Mutational study of a minibinder against a Comamonas DUF4376 protein

The target was a DUF4376 domain-containing protein from Comamonas.

Target sequence: MSTIDWTQRKAAPTASERLQVERDRLHRLVNEQYAKRMSAVALPYPQYERESWPIQLQEAQALAADPEAATPWIDACATQRGLECSELAQRILTKDSAYRFISGQLTGARQAHEDAIEALQDLEALRSYDETQGWPQA

Starting minibinder sequence: SELSELGFFALALTEELDKGKASPAIKELFKRINDIVKAMASGSGKSPEEMREELEAIQEEFKRLSQ

Backbone model:
Amino acid sequence: MSTIDWTQRKAAPTASERLQVERDRLHRLVNEQYAKRMSAVALPYPQYERESWPIQLQEAQALAADPEAATPWIDACATQRGLECSELAQRILTKDSAYRFISGQLTGARQAHEDAIEALQDLEALRSYDETQGWPQA
Amino acid sequence: SELSELGFFALALTEELDKGKASPAIKELFKRINDIVKAMASGSGKSPEEMREELEAIQEEFKRLSQ
């Protein structure tokens, strides 16, 4: 006859539960890697400058398509900086393309890690998984 | 040079230009990196190997100019 224990104590984890604990840990670490790398790229700009990015891009694209496009933001900024409008527009377009490329790479790396972590079914493989590898870097 | 570095290097070079007047040599590197960024974004133009070789050449010249 087994004795009745109270149910307050924590039962030993099953093999499946141990795998899931490790996967949850790794997903958090992957998200931390992603957030850190995105922050390094996205946050160097002042808030008001970031808020004008859609206008900057719209004007730069318009100027690339039509040299007579009205570009009041670019005109004002280029004047204060002593730059040609076309040069400033090109810097805006390159920065946007680079940011989009980096954002896609970082998102893809995060999702590739998530896929790999979910595919692993061996506890030692999960515990030795290196979430710091495979990220794009300068 | 890995093409995965393209976005980070293009952004870094653009930020270098933004700090002030860049030398003609730096402006030329910016034009070359622009061509690669456009080719990669459009999915047309140079082969991946050609782009990797050009990126490597640009990065080496930038290092030389920065010493």
């Amino acid at each position: 006859m087994s004795t009745i224990d109270w149910t307050q104590r924590k039962a030993a984890p099953t093999a499946s539960e141990r795998l899931q604990v490790e996967r949850d840990r790794l997903h958090r670490l992957v998200n931390e890697q992603y957030a850190k790398r995105m922050s390094a790229v996205a946050l160097p700009y002042p808030q008001y400058e970031r808020e004008s990015w859609p206008i900057q891009l719209q004007e730069a694209q318009a100027l690339a398509a039509d040299p007579e496009a009205a570009t009041p933001w670019i005109d004002a900024c280029a004047t204060q900086r002593g730059l040609e409008c076309s040069e400033l527009a090109q810097r805006i377009l390159t920065k946007d393309s680079a940011y989009r490329f980096i954002s896609g790479q970082l998102t893809g790396a995060r999702q590739a890690h998530e896929d790999a972590i979910e595919a692993l079914q061996d506890l030692e493989a999960l515990r030795s998984y290196d979430e710091t590898q495979g990220w794009p870097q300068a | 040079s890995e093409l995965s570095e393209l976005g980070f290097f293009a952004l870094a070079l653009t930020e270098e230009l933004d700090k002030g007047k860049a030398s003609p040599a730096i402006k030329e590197l910016f034009k070359r990196i622009n061509d690669i960024v456009k080719a990669m974004a459009s999915g047309s133009g140079k082969s991946p190997e050609e782009m990797r070789e050009e990126l490597e050449a640009i990065q080496e010249e930038f290092k030389r100019l920065s010493q």

All structures and outcomes described here were predicted by computation, and none was measured in an assay.

1. The first candidate carried N34->D in the binder's second helix, where the asparagine had rested against target Q90 and T94 and hydrogen-bonded to T94. The mutation was predicted to boost binding greatly, and the candidate became the baseline. D34 still touched T94 but lost the hydrogen bond and the Q90 contact. Among several shifts elsewhere, binder S4, F8 and L11 gained contacts with target P136, V41 and A98, respectively, so the benefit may have come from a better seating of the first helix.

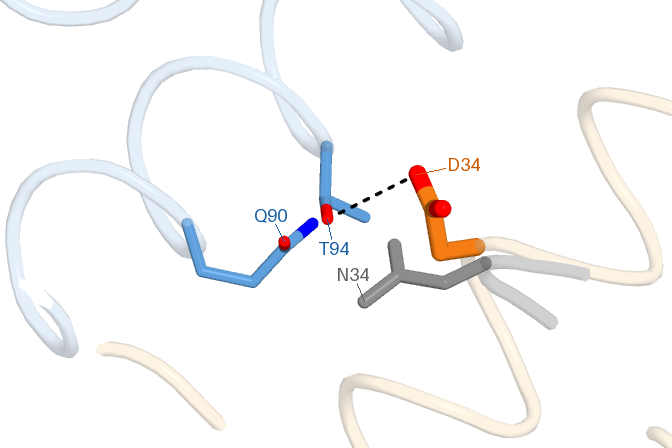
Binder mutation N34->D, with the old side chain in gray, the new one in orange, and target Q90 and T94 in blue. Each close-up shows one of several predicted models, with close polar atoms joined by dashes; the text counts only contacts that most of the models share.

2. E5->R reversed the charge of a first-helix residue that had only grazed target Q137. Predicted binding was essentially unchanged, and the baseline was kept. The arginine merely brushed target Q137 and A138, suggesting that charge mattered little at this edge of the interface.

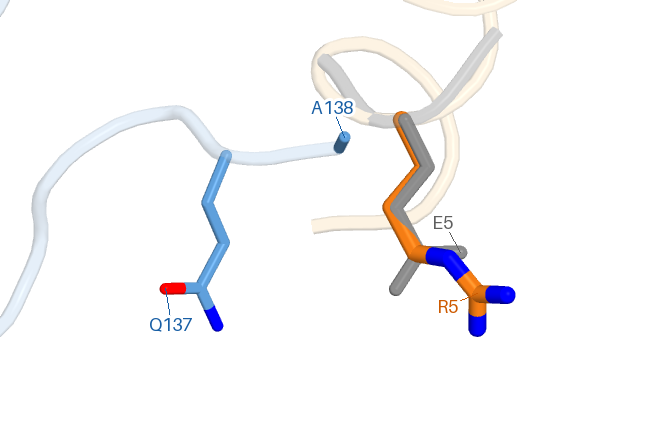
Binder mutation E5->R beside target Q137 and A138.

3. G7->M and F8->V were made together in the first helix. Binder G7 had lightly touched target F101 and I102, while F8 had nestled among target V41, I102, P136, Q137 and A138. The pair was predicted to diminish binding severely and was discarded. No reliable bound arrangement emerged. Crowding by the methionine and loss of the aromatic ring were both plausible causes, but could not be separated.

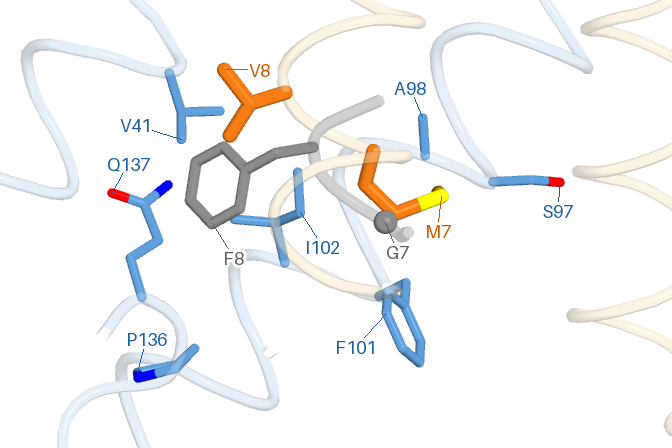
Binder mutations G7->M and F8->V, with target residues including V41, F101, I102 and P136.

4. F8->D changed only the phenylalanine that lay against target V41, I102 and P136 through A138. This candidate was also rejected, as the mutation was predicted to diminish binding sharply. The binder could not be placed with confidence, probably because a short, charged side chain is costly to bury on a largely nonpolar patch.

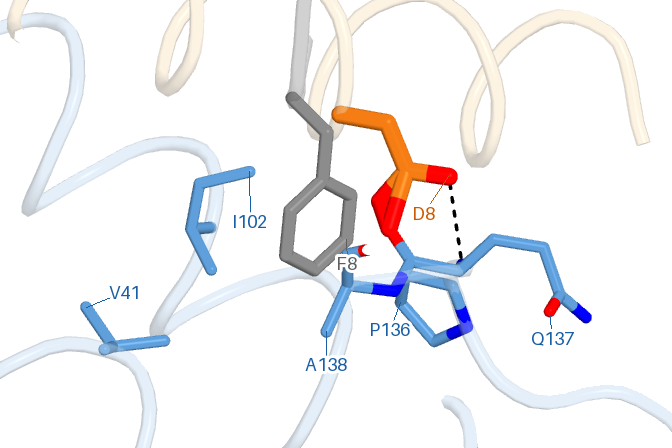
Binder mutation F8->D with target V41, I102 and P136 through A138.

5. F8->I put a branched aliphatic side chain in place of the same ring, between target V41, I102 and the C-terminal residues. The change was predicted to diminish binding and was not retained. Isoleucine kept the contacts with target I102, Q137 and A138 but lost V41 and P136. Hydrophobicity alone was apparently insufficient without the reach of the ring.

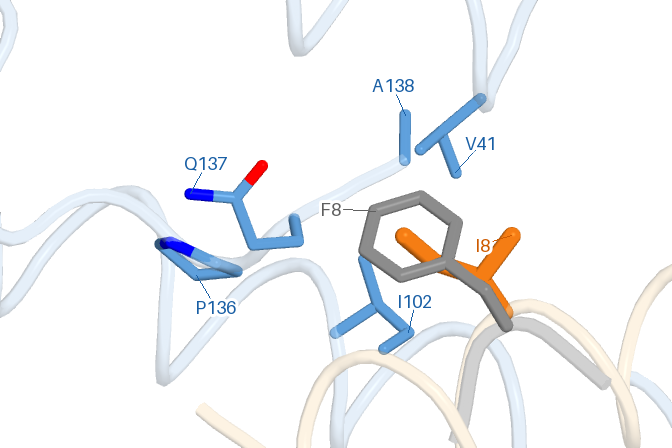
Binder mutation F8->I with target V41, I102 and P136 through A138.

6. The next candidate combined F8->Y, at that same patch, with K27->L in the second helix, where the lysine had scarcely reached target E87. Together they were predicted to boost binding, and both entered the baseline. Y8 preserved all the phenylalanine's contacts, and L27 settled against target E87 and Q90. Binder S4 gained a hydrogen bond to the backbone of target Q137, binder F30 a backbone hydrogen bond to target T94, and binder K31 a contact with target Q90. A closer fit at both ends of the site seemed likely, although neither mutation could be credited alone.

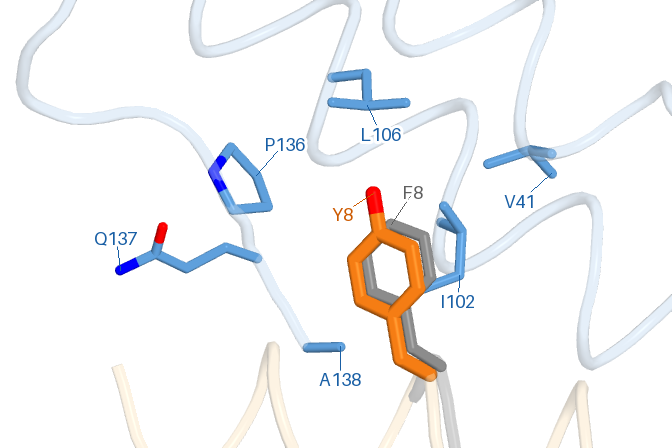
Binder mutation F8->Y among target V41, I102, L106 and P136 through A138.

7. In the first helix, T14->I replaced a threonine lying against target T94 and K95. It was predicted neither to boost nor to diminish binding appreciably, so the baseline stood. Isoleucine touched the same two residues, while binder E15 lost its hydrogen bond and packing with target Y45. Position 14 appeared to accept either beta-branched side chain.

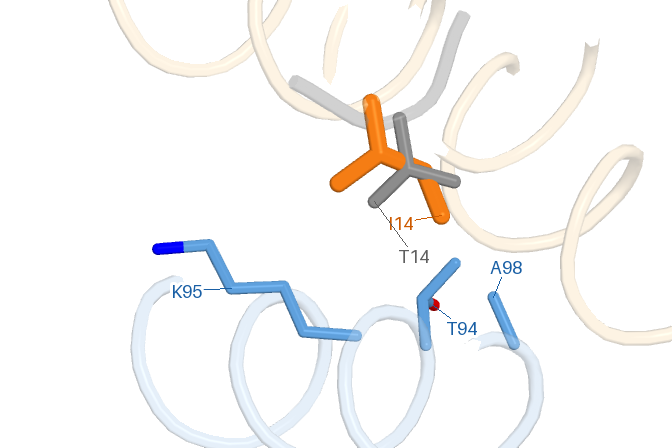
Binder mutation T14->I near target T94, K95 and A98.

8. Y8->H was paired with E60->A. The tyrosine had spanned target V41, I102 and P136 through A138, whereas E60, in the binder's third helix, had made no consistent contact with the target. The combination was predicted to diminish binding and was set aside. Histidine added a hydrogen bond to the backbone of target Q137 but no longer reached V41, and binder E5 lost its contact with target A138. The smaller, more polar ring was a likely cause, though an effect of E60->A could not be excluded.

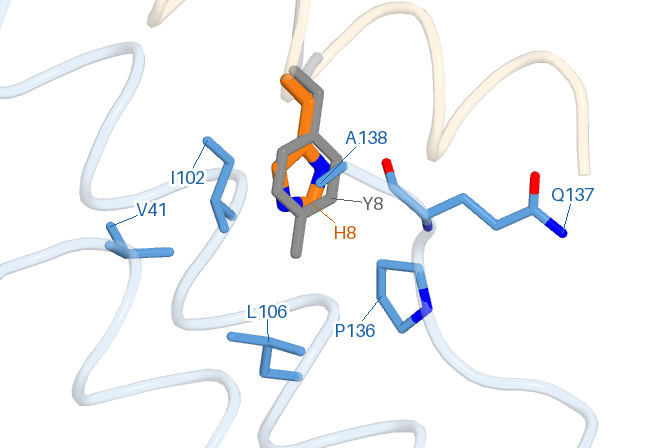
Binder mutation Y8->H among target V41, I102, L106 and P136 through A138.

9. L17->W enlarged a first-helix residue that had made only glancing contact with target R91. Predicted binding was greatly diminished, and leucine was retained. With no dependable model of the complex, contacts could not explain the result. The bulky indole may have disturbed either the interface or the packing of the binder's own helices.

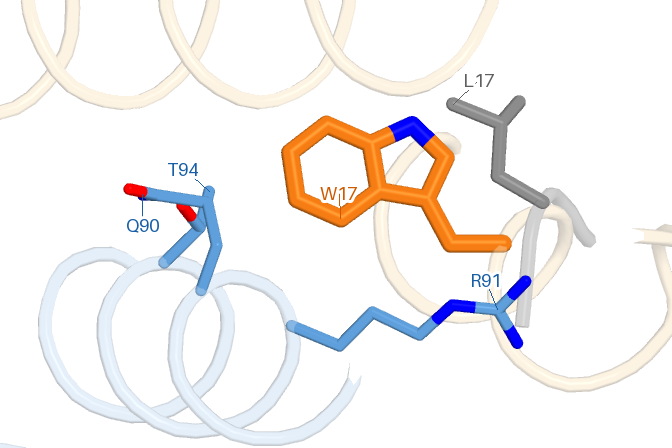
Binder mutation L17->W with target Q90, R91 and T94.

10. S23->G removed a side chain from the loop joining the binder's first two helices, where serine had just brushed target E87. This mutation was predicted to boost binding and was carried into the baseline. G23 formed a backbone hydrogen bond to target E87, while binder G20 lost one to target R91. The conformational freedom of glycine probably let the loop approach the target more comfortably.

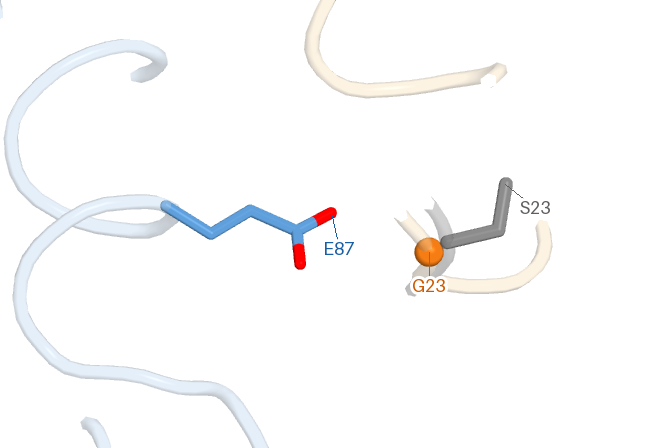
Binder mutation S23->G beside target E87.

11. E5->W and E15->F exchanged two first-helix glutamates for aromatic residues. Binder E5 had lain against target A138, and binder E15 had both touched and hydrogen-bonded to target Y45. The exchange was predicted to diminish binding markedly and was dropped. W5 still met target A138, and F15 met target P44 and Y45 without the hydrogen bond. Binder L11 shifted from target I102 to V41, binder D34 lost a hydrogen bond to target Q90, and binder A41 parted from target F101. These scattered changes suggested a less favorable seating, attributable to neither mutation individually.

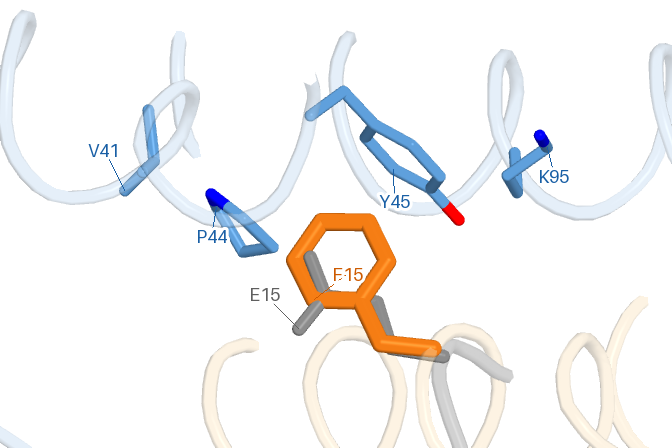
Binder mutation E15->F with target V41, P44, Y45 and K95.

12. A22->L lengthened a binder loop residue that had sat at the fringe of target L83, E87 and R91. The baseline was kept, because leucine was predicted to diminish binding steeply. It grazed only R91, and both the hydrogen bond from binder G23 to target E87 and the contact of binder A41 with target F101 disappeared. The larger side chain may have pushed the loop out of position.

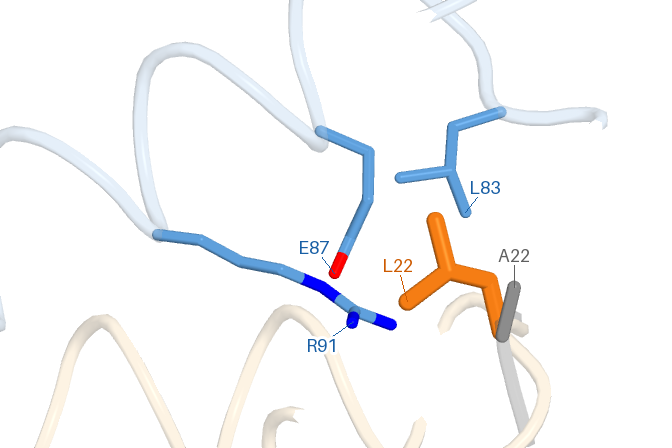
Binder mutation A22->L near target L83, E87 and R91.

13. L11->H and D18->F were introduced together in the first helix. Binder L11 had leaned on target A98 and I102. Binder D18 had formed salt bridges with target R81, R91 and K95, plus backbone hydrogen bonds to both arginines. The pair was predicted to diminish binding drastically and was rejected. No trustworthy binding geometry was obtained. Either removing the charge that matched this basic cluster or placing a polar ring on a nonpolar surface could have been responsible.

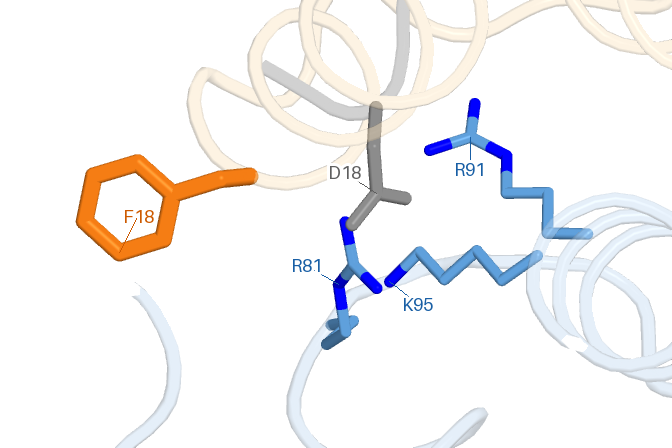
Binder mutation D18->F, with the candidate overlaid on the baseline's pose beside target R81, R91 and K95.

14. F30->Y and A41->G both altered the second helix. Binder F30 had contacted target R91 and T94, with a backbone hydrogen bond to the latter, and binder A41 had rested on target F101. In combination they were predicted to diminish binding, and neither was kept. Y30 reproduced the earlier contacts, but G41 hardly reached F101. Binder D18 also lost its salt bridge and backbone hydrogen bond to target R81, and binder T14 its contact with target T94. The added hydroxyl might have shifted the interface, or glycine might have loosened the helix and its packing.

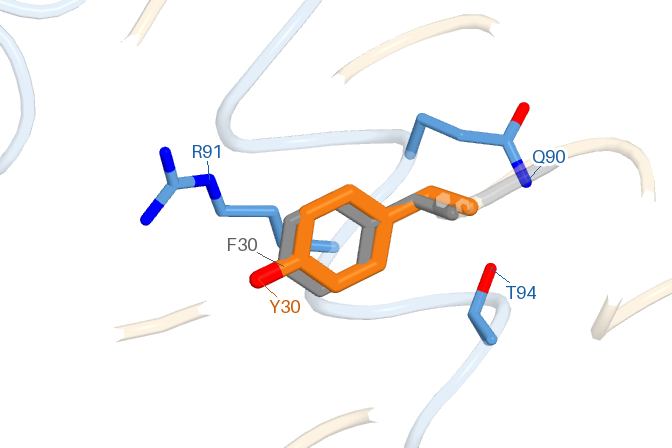
Binder mutation F30->Y with target Q90, R91 and T94.

15. F30->V, made alone, shortened the side chain that lay across target R91 and T94. Valine was predicted to diminish binding, so phenylalanine stayed. V30 kept both contacts and the backbone hydrogen bond and even added target Q90, leaving the result unexplained by contacts. The ring perhaps filled the space more completely or supported the binder's own fold.

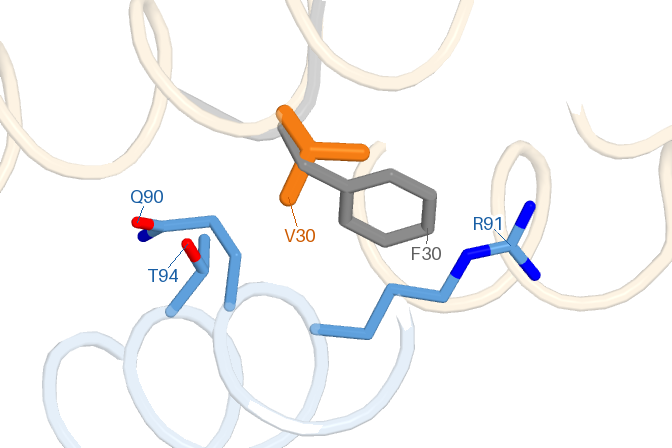
Binder mutation F30->V with target Q90, R91 and T94.

16. V37->I added a carbon to a second-helix residue seated on target S97 and A98. Predicted binding held about level, and the mutation was not adopted. Isoleucine met the same two residues, which suggested that there was room for the extra bulk but little to gain from it.

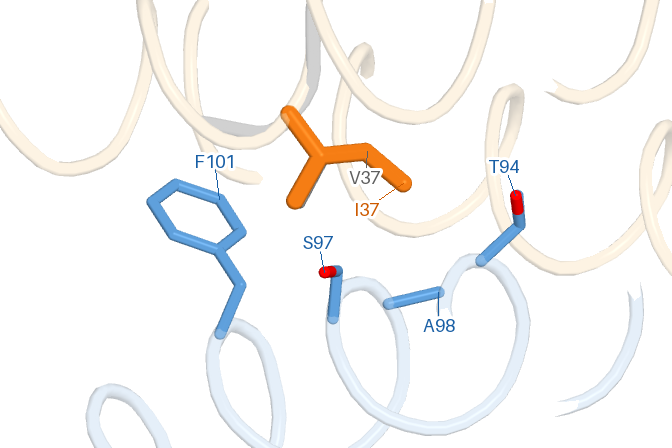
Binder mutation V37->I near target T94, S97, A98 and F101.

17. S66->Q changed a residue near the end of the binder's third helix that had no persistent contact with the target. It left predicted binding much as it was, and the baseline remained. Glutamine likewise stayed clear of the target, which probably explained the neutral result, although binder E15 picked up a contact with target P44.

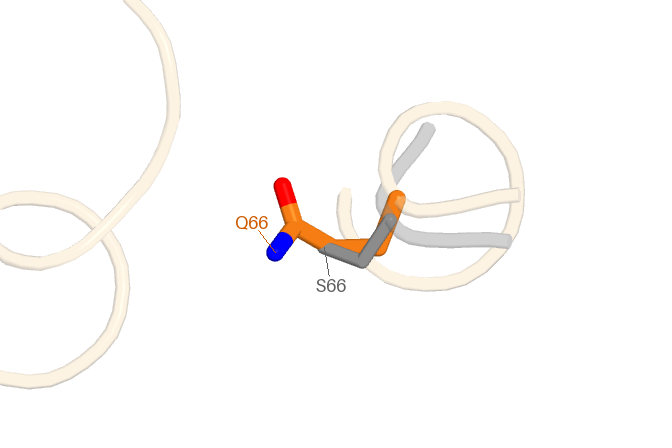
Binder mutation S66->Q, with no target residue near enough to be drawn.

The best design overall was candidate 10, which carried F8->Y, S23->G, K27->L and N34->D. Together these mutations were predicted to boost binding greatly over the starting design, and the interface was modelled with confidence.

Final minibinder sequence: SELSELGYFALALTEELDKGKAGPAILELFKRIDDIVKAMASGSGKSPEEMREELEAIQEEFKRLSQ

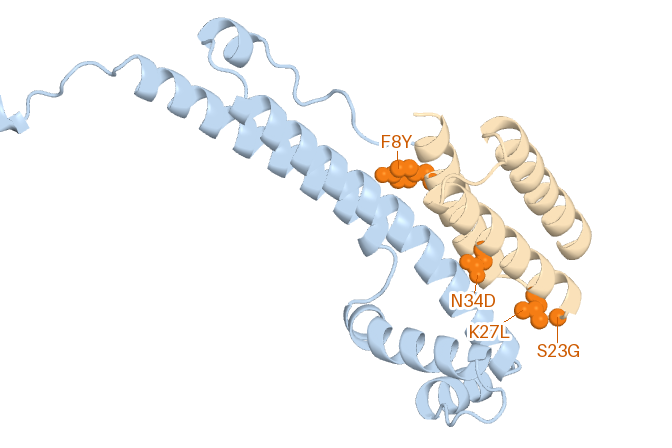
The whole final complex, with the target in pale blue, the binder in pale orange, and side chains that differ from the start as orange spheres.

Taken together, the predictions favored a binder that met this target with two helices and the loop between them. On the first helix, they favored a large aromatic residue, tyrosine or phenylalanine, at position 8 to span target V41, I102 and P136 through A138. The best design also kept a nonpolar L11 against target A98 and I102, an E15 hydrogen-bonded to target Y45, and an acidic D18 among target R81, R91 and K95, although none of these three binder residues was mutated alone.

On the second helix, the predictions favored aspartate over asparagine at position 34, which in the final model touched target T94 and hydrogen-bonded to Q90 and S97. They also preferred phenylalanine to valine at position 30, against target R91 and T94. Nonpolar side chains made up much of the rest of this face, with binder L27 on target E87 and Q90, binder V37 on target S97 and A98, and binder M40 and A41 on target F101. In the loop, they favored small residues, alanine at 22 and glycine at 23.

The predictions argued against smaller or charged side chains at binder position 8, tryptophan at 17 and leucine at 22. They also disfavored the paired mutations that put aromatic rings in place of binder E15 or D18. The single mutations tried at binder positions 5, 14, 37 and 66 were tolerated but offered no clear predicted gain.